The target is a protein-tyrosine-phosphatase from Microbacteriaceae. Its site combines hydrophobic side chains from strands and helices with nearby charged residues.

Target sequence: MPADTTPPADGVFRVCMVCTGNICRSPMAEVVLRELVRKGGLDDRIAVTSAGTGDWHVGEQADPRTLVSLAQRGYDGQAHRARQFDPAWFDSLDLVVVLDRSHERVVKDWADNDADRSKVRLLASFDPDAGGQLDVPDPYYSTAALFDEVLVTIERSCRALFAQLEPALRHTHHSPMPATPPRPPLPPTRPQPSPEPRT

The starting minibinder, 77 residues long: MTLEEILEILRKNGLGKFVRMIEFFGITLEDLKEHPEAYALVFAGLFPRYPDIPDESKYKDPEERNKRFLEILKKYL

Folding the sequences together gives this model.
């Protein structure tokens, strides 16, 4: 690698989960993947956040039904506060995982270039057992039973996503760093300050 | 198939920046054989973090470039 003009990767691979309101599906996905990362011993290599395409719930906790479903399966979502995805975050994200095709369209439209657009993937696309189902259903206008079913679906997809992330990130963690590391295009940084809630 | 053989195939297909990333991280042939989807996913995400590595890609579309990287790993490994 040429001298220090390129950033060392700070060693952290950044994933953002995106749905509409950031109170149901994407907080579930964030918490589930973060727990897989923690159990895998990779919390110094993978950072997981979430956001919504809309701003209606900015600053709110996850939906109470989301919190109940998470708690029943042993997760804790209580620290979550909804935020709207900011297209400037593309500079610091490595992967943007959207919960359905409507999110995909919106987030790809926000990308300024093809490189950022290529970071956007459907969560269900990682799940070999999805059977062609590309969308995680929105449970917001439905019953607690759908919240539970959606969480089960999200768990399966997040396990598949983690299985694809973990071997490569574990291995790149163990690789020797060159003496002349790459330069930063951006501060990859260090606990990225949470974007301020809009409003 | 040796590591150098797959790296040469990648270079000839305009994927030389992925080759340099494989070398930078010390990734072995066995790593690529066992986890081609994982390396394709993670290296696609890390690709923009190394602007000083020349991207002599024949691909104008990053999605196509990333897909071709995985296709070559799966085809030859």

No experimental data stand behind the structures or binding outcomes here; all are predictions. Each design makes replacements in the best binder so far, the incumbent, and is compared with it.

## Design 1: position 37

Binder Glu37, in helix 4, rests against target Gln164. Is it true that p.Glu37Asp and the incumbent should bind about equally?

Yes, predicted binding is similar, and the incumbent stays. The shorter aspartate only grazes Gln164, suggesting that this contact matters little.

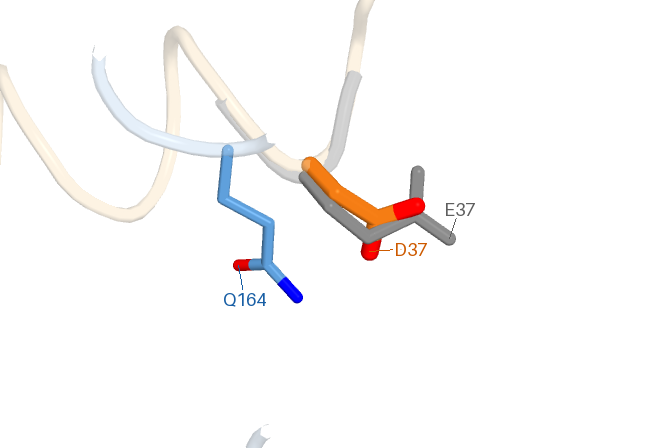
The p.Glu37Asp replacement beside target Gln164, with the old side chain gray, the new one orange and the target blue. Each close-up shows one of several predicted models, with close polar atoms joined by dashes; only those that persist from model to model count as bonds in the text.

## Design 2: position 39

Binder Tyr39 touches target Ala168 and hydrogen-bonds to target His171. True or false: p.Tyr39Phe would favor binding?

False; modelled binding hardly changes, so tyrosine remains. Phenylalanine touches both residues, and binder Arg49 gains target Pro8. The hydroxyl appears dispensable.

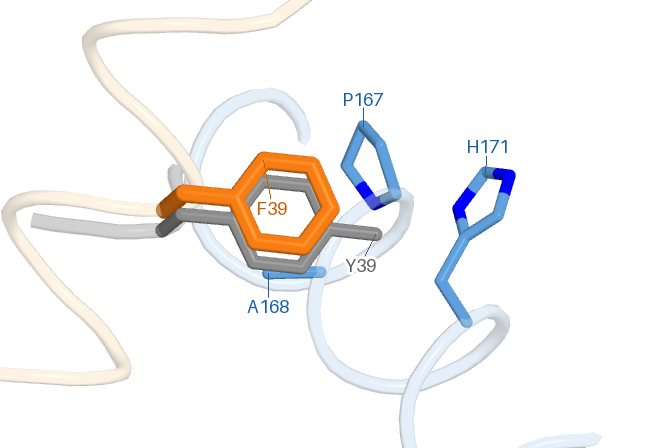
The p.Tyr39Phe replacement with target Pro167, Ala168 and His171.

## Design 3: positions 48 and 51

Binder Pro48 grazes target Lys119, while binder Pro51 has no lasting target contact. Are p.Pro48Arg and p.Pro51Ile together likely to hurt?

Yes, predicted binding weakens, and both are dropped. Arg48 reaches target Ala115, and Ile51 finds no steady partner. These contacts do not explain the loss.

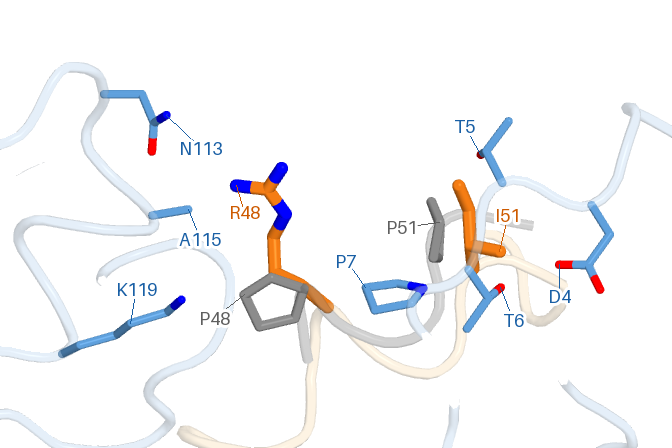
The p.Pro48Arg and p.Pro51Ile replacements, with target residues including Pro7, Ala115 and Lys119.

## Design 4: position 35

His35, in a binder loop, lies against target Pro167. The p.His35Trp variant should bind about as well as the incumbent: true or false?

True in the prediction, so histidine stays. The larger ring adds target His171, but binder Asp31 loses its hydrogen bond to that residue, perhaps offsetting the gain.

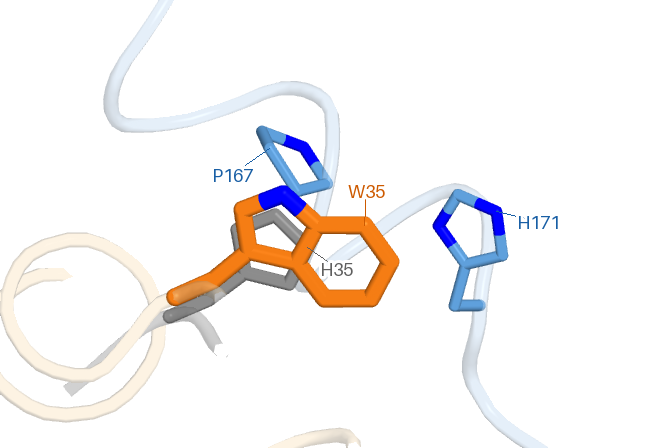
The p.His35Trp replacement with target Pro167 and His171.

## Design 5: position 43

Binder Phe43, in helix 4, makes no sustained contact with the target. Would p.Phe43Asn favor binding?

No, it is predicted to disfavor binding and is discarded. Asparagine also lacks a target partner, yet the binder shifts: its Phe25 leaves target Thr172 and its Leu41 leaves target Leu95. Phe43 may support the binder's own fold.

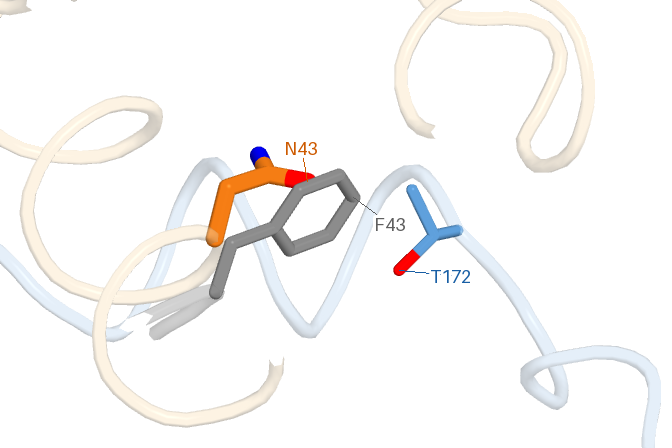
The p.Phe43Asn replacement with target Thr172.

## Design 6: position 41

Leu41, on binder helix 4, nestles among target Leu95, Phe126 and Leu165. Is p.Leu41Ala likely to hurt the interaction?

Yes, predicted binding is far worse, so leucine stays. The variant cannot be placed reliably on the target. Alanine is probably too small to fill this hydrophobic patch.

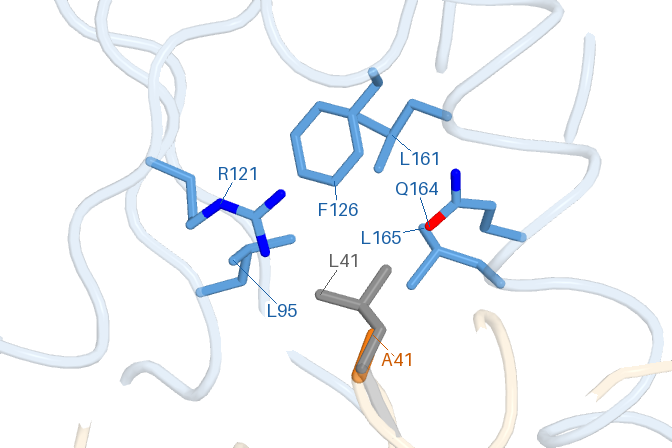
The p.Leu41Ala variant laid onto the incumbent's pose, with target residues including Leu95, Phe126 and Leu165.

## Design 7: positions 45 and 52

Gly45, in binder helix 4, skims target Phe13 and Asp94; Asp52, in a binder loop, forms a salt bridge with target Arg183. Should a variant with p.Gly45Tyr and p.Asp52His match the incumbent?

No, it is computed to bind far worse and is rejected. Tyr45 meets target Phe13 and Leu95 and hydrogen-bonds to target Arg121, while His52 loses the salt bridge. The binder shifts, separating its Ala38, Leu41 and Val42 from target Gln164, Leu95 and Phe13, respectively. Crowding by tyrosine, the lost charge or both could be responsible.

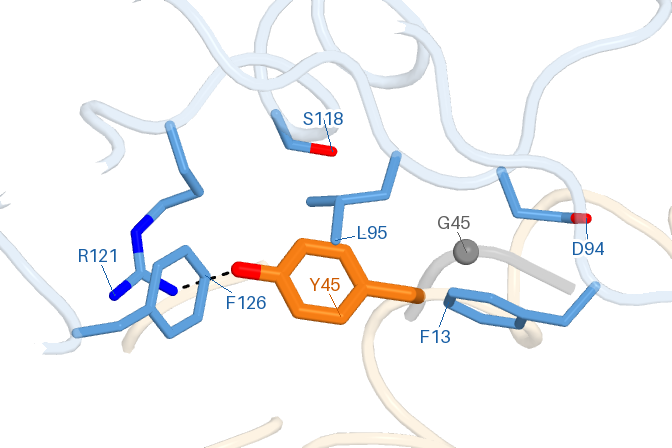
The p.Gly45Tyr replacement, with target residues including Phe13, Leu95 and Arg121.

## Design 8: position 49

Arg49, in binder helix 4, forms a salt bridge with target Asp94 and hydrogen-bonds to the target's Val12 backbone, but sits near the like-charged target Arg14. True or false: p.Arg49Phe would favor binding?

False; predicted binding falls sharply, and arginine stays. Phenylalanine lies against target Asp91 and Arg183 instead. Arginine's polar bonds apparently outweigh any repulsion.

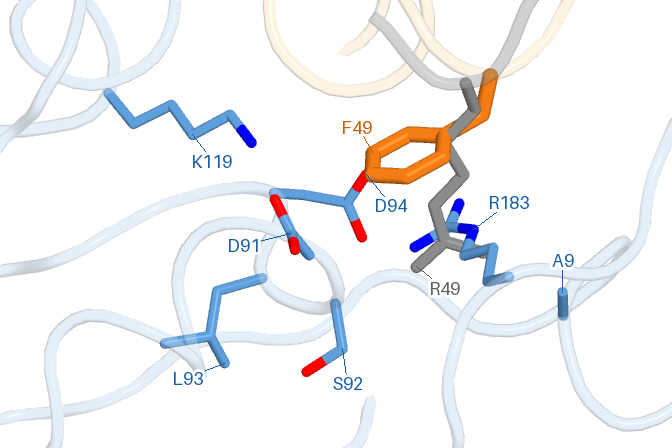
The p.Arg49Phe replacement, with target residues including Asp91, Asp94 and Arg183.

## Design 9: position 48

Pro48, in binder helix 4, makes only glancing contact with target Lys119. Could you say whether p.Pro48Trp is likely to hurt?

It is actually predicted to help, and this design becomes the incumbent. Tryptophan covers target Asp91, Ser92 and Lys119 and hydrogen-bonds to target Asp94, although binder Asp31 loses its bond to target His171. A broad ring with a hydrogen-bond donor seems to suit this polar surface.

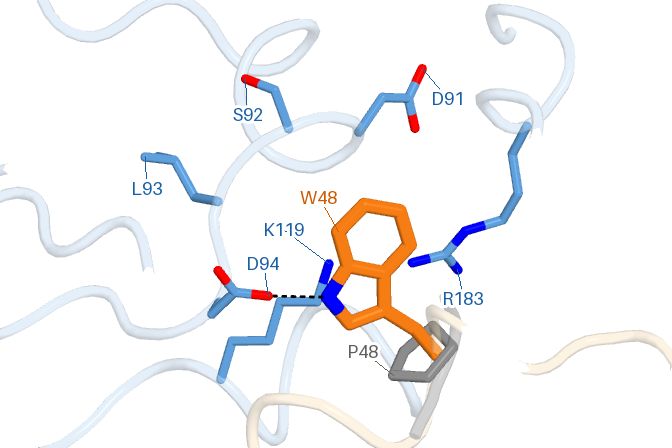
The p.Pro48Trp replacement, with target residues including Asp91, Ser92, Asp94 and Lys119.

## Design 10: position 39

Binder Tyr39 now leans on target Ala168 and His171, hydrogen-bonding to the latter. With Trp48 in the binder, p.Tyr39Phe should leave binding about equal: true or false?

False; predicted binding improves, and the replacement is kept. Phenylalanine retains both neighbors, binder Asp31 regains its hydrogen bond to His171, and binder Arg49 reaches target Pro8. Removing the hydroxyl may free His171 for Asp31. That bond was already present when this replacement proved neutral, which could explain the difference.

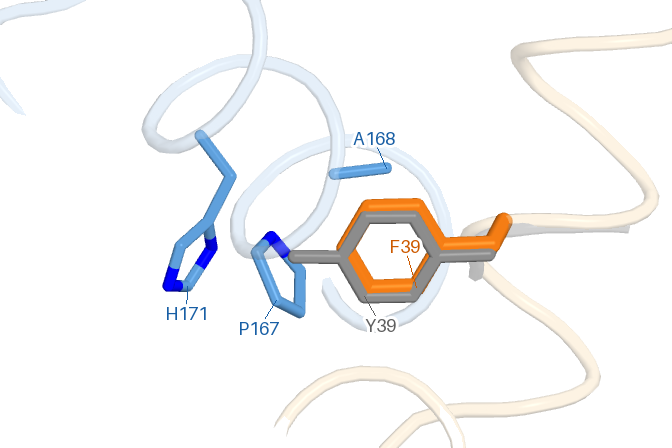
The p.Tyr39Phe replacement with target Pro167, Ala168 and His171.

## Design 11: positions 35 and 38

Binder His35 touches target Pro167, and Ala38, in binder helix 4, touches target Gln164 and Pro167. Would p.His35Trp with p.Ala38Ser favor binding?

Yes, modelled binding improves, and both are carried forward. Trp35 spans target Pro167 and His171. Ser38 keeps alanine's contacts and hydrogen-bonds to the target backbone at Gln164 and Ala168, while binder Pro62 leaves target Ala115. The new bonds plausibly help, but serine is never tested alone, so the credit belongs to the pair.

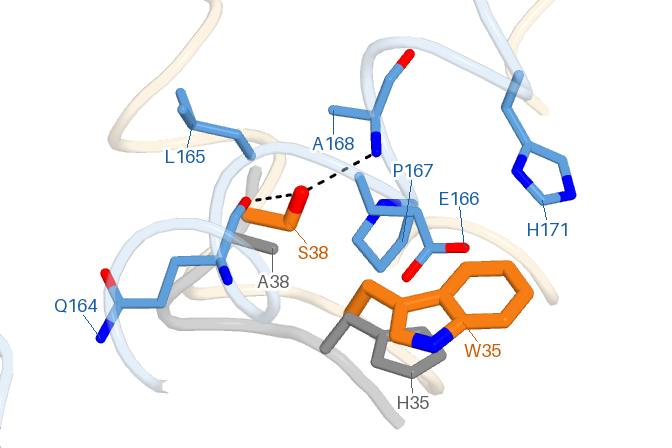
The p.His35Trp and p.Ala38Ser replacements, with target residues including Gln164, Pro167, Ala168 and His171.

## Design 12: positions 24 and 49

Phe24, in binder helix 2, rests on target Pro178, and binder Arg49 still engages target Val12 and Asp94. Are p.Phe24Ile and p.Arg49Tyr likely to hurt?

Yes, weaker binding is predicted, and neither is kept. Ile24 retains Pro178. Tyr49 instead hydrogen-bonds to target Asp10 and touches target Thr180 and Arg183. Losing arginine's bonds is the likely cause, as with phenylalanine, though isoleucine may contribute.

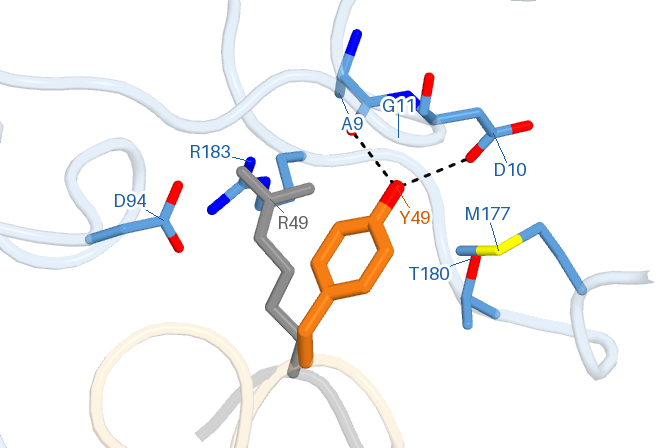
The p.Arg49Tyr replacement, with target residues including Asp10, Asp94, Thr180 and Arg183.

## Design 13: positions 27 and 42

Ile27, in a binder loop, touches target His171; Val42, in binder helix 4, sits among target Phe13, Leu165, Ala168 and Leu169. Should p.Ile27Tyr with p.Val42Asp leave binding about equal?

No, predicted binding is far worse, and the incumbent stands. No dependable bound arrangement emerges. Burying aspartate's charge among hydrophobic residues is probably costly, although tyrosine's effect cannot be separated.

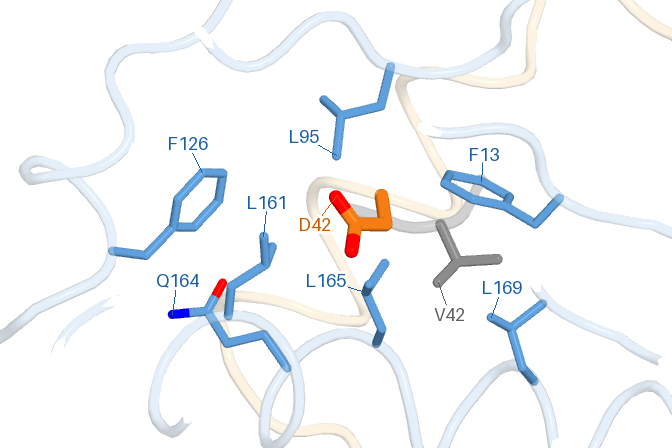
The p.Val42Asp replacement laid onto the incumbent's pose, with target residues including Phe13, Leu165 and Leu169.

## Design 14: position 39

Binder Phe39 presses against target Ala168 and His171. True or false: p.Phe39Pro would favor binding?

False; it is predicted to disfavor binding strongly and is dropped. The binder's placement becomes uncertain. Proline removes the aromatic ring and a backbone hydrogen-bond donor, probably distorting helix 4.

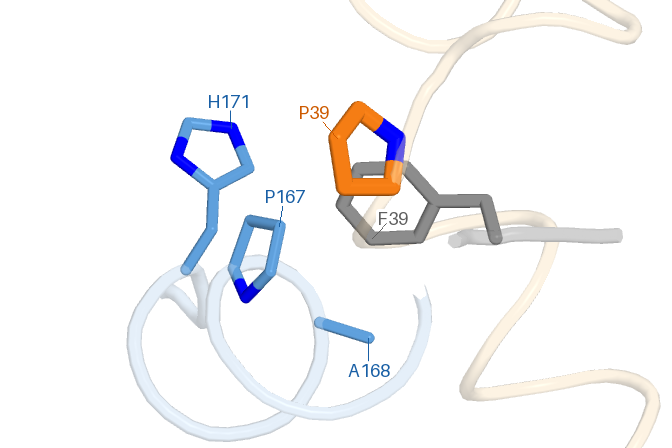
The p.Phe39Pro replacement with target Pro167, Ala168 and His171.

## Design 15: position 31

Asp31, in binder helix 3, now simply rests against target His171. Is p.Asp31Ile likely to hurt?

No, the modelled interaction stays about the same, and aspartate remains. Isoleucine also touches His171, while binder Trp48 and Tyr50 gain target Pro7 and Met177, respectively. In this incumbent, the charge seems unnecessary.

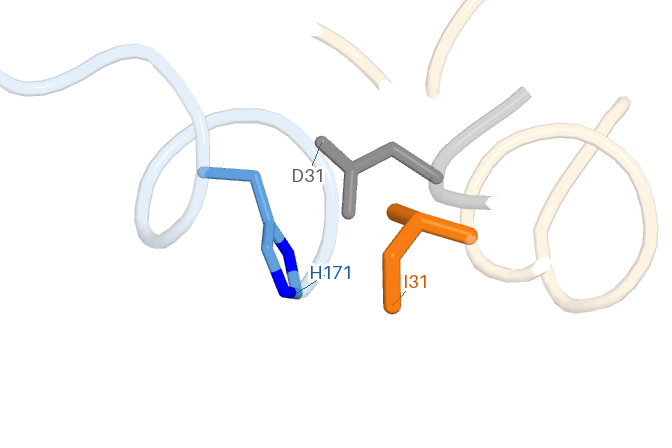
The p.Asp31Ile replacement with target His171.

## Design 16: positions 41 and 48

Binder Leu41 contacts target Leu95, Phe126, Gln164 and Leu165; binder Trp48 engages target Asp91, Ser92, Asp94 and Lys119. Should a variant with p.Leu41His and p.Trp48Thr bind about as well as the incumbent?

No, it is predicted to bind worse and is set aside. His41 trades hydrophobic contacts for hydrogen bonds to target Arg121 and Gln164. Thr48 only brushes target Ala115 and Lys119, and binder Phe39 loses target His171. Reduced packing at either position could explain the decline.

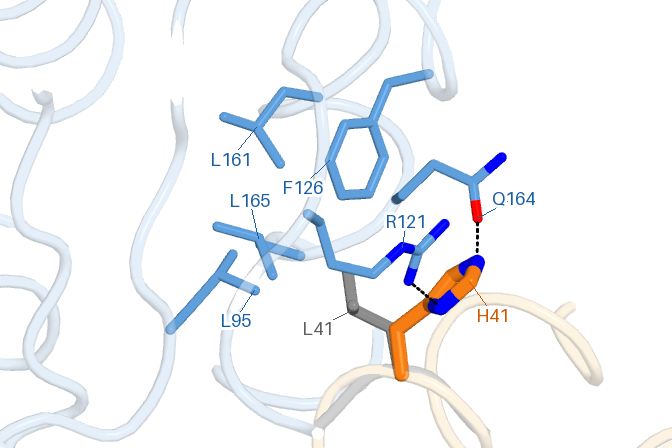
The p.Leu41His replacement, with target residues including Leu95, Arg121, Phe126 and Gln164.

## What the target wants

The best overall is design 11, which carries p.His35Trp, p.Ala38Ser, p.Tyr39Phe and p.Pro48Trp. It is predicted to bind far better than the start, with a confidently modelled interface.

Final sequence: MTLEEILEILRKNGLGKFVRMIEFFGITLEDLKEWPESFALVFAGLFWRYPDIPDESKYKDPEERNKRFLEILKKYL

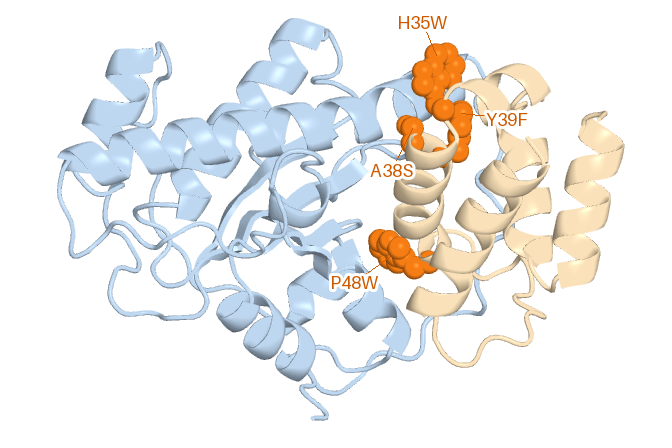
The final complex, with the target pale blue, the binder pale orange and side chains that differ from the start as orange spheres.

The predictions favor an interface carried by binder helix 4, with hydrophobic Leu41 and Val42 against target Phe13, Leu95, Phe126, Leu165 and Leu169. Around target Asp94, they favor a broad, hydrogen-bonding ring at binder position 48 and arginine at 49. Along the target helix from Gln164 to His171, they favor binder Phe39 and the pairing of Trp35 with the small, polar Ser38. Binder positions 31 and 37 tolerate the replacements tried.

The predictions argue against shrinking binder Leu41, putting proline at 39, placing an aromatic ring at 49, or exchanging Phe43 for a small polar residue, even though it has no steady target contact. Paired replacements also suggest, less conclusively, avoiding polarity at 41, charge at 42 and bulk at 45.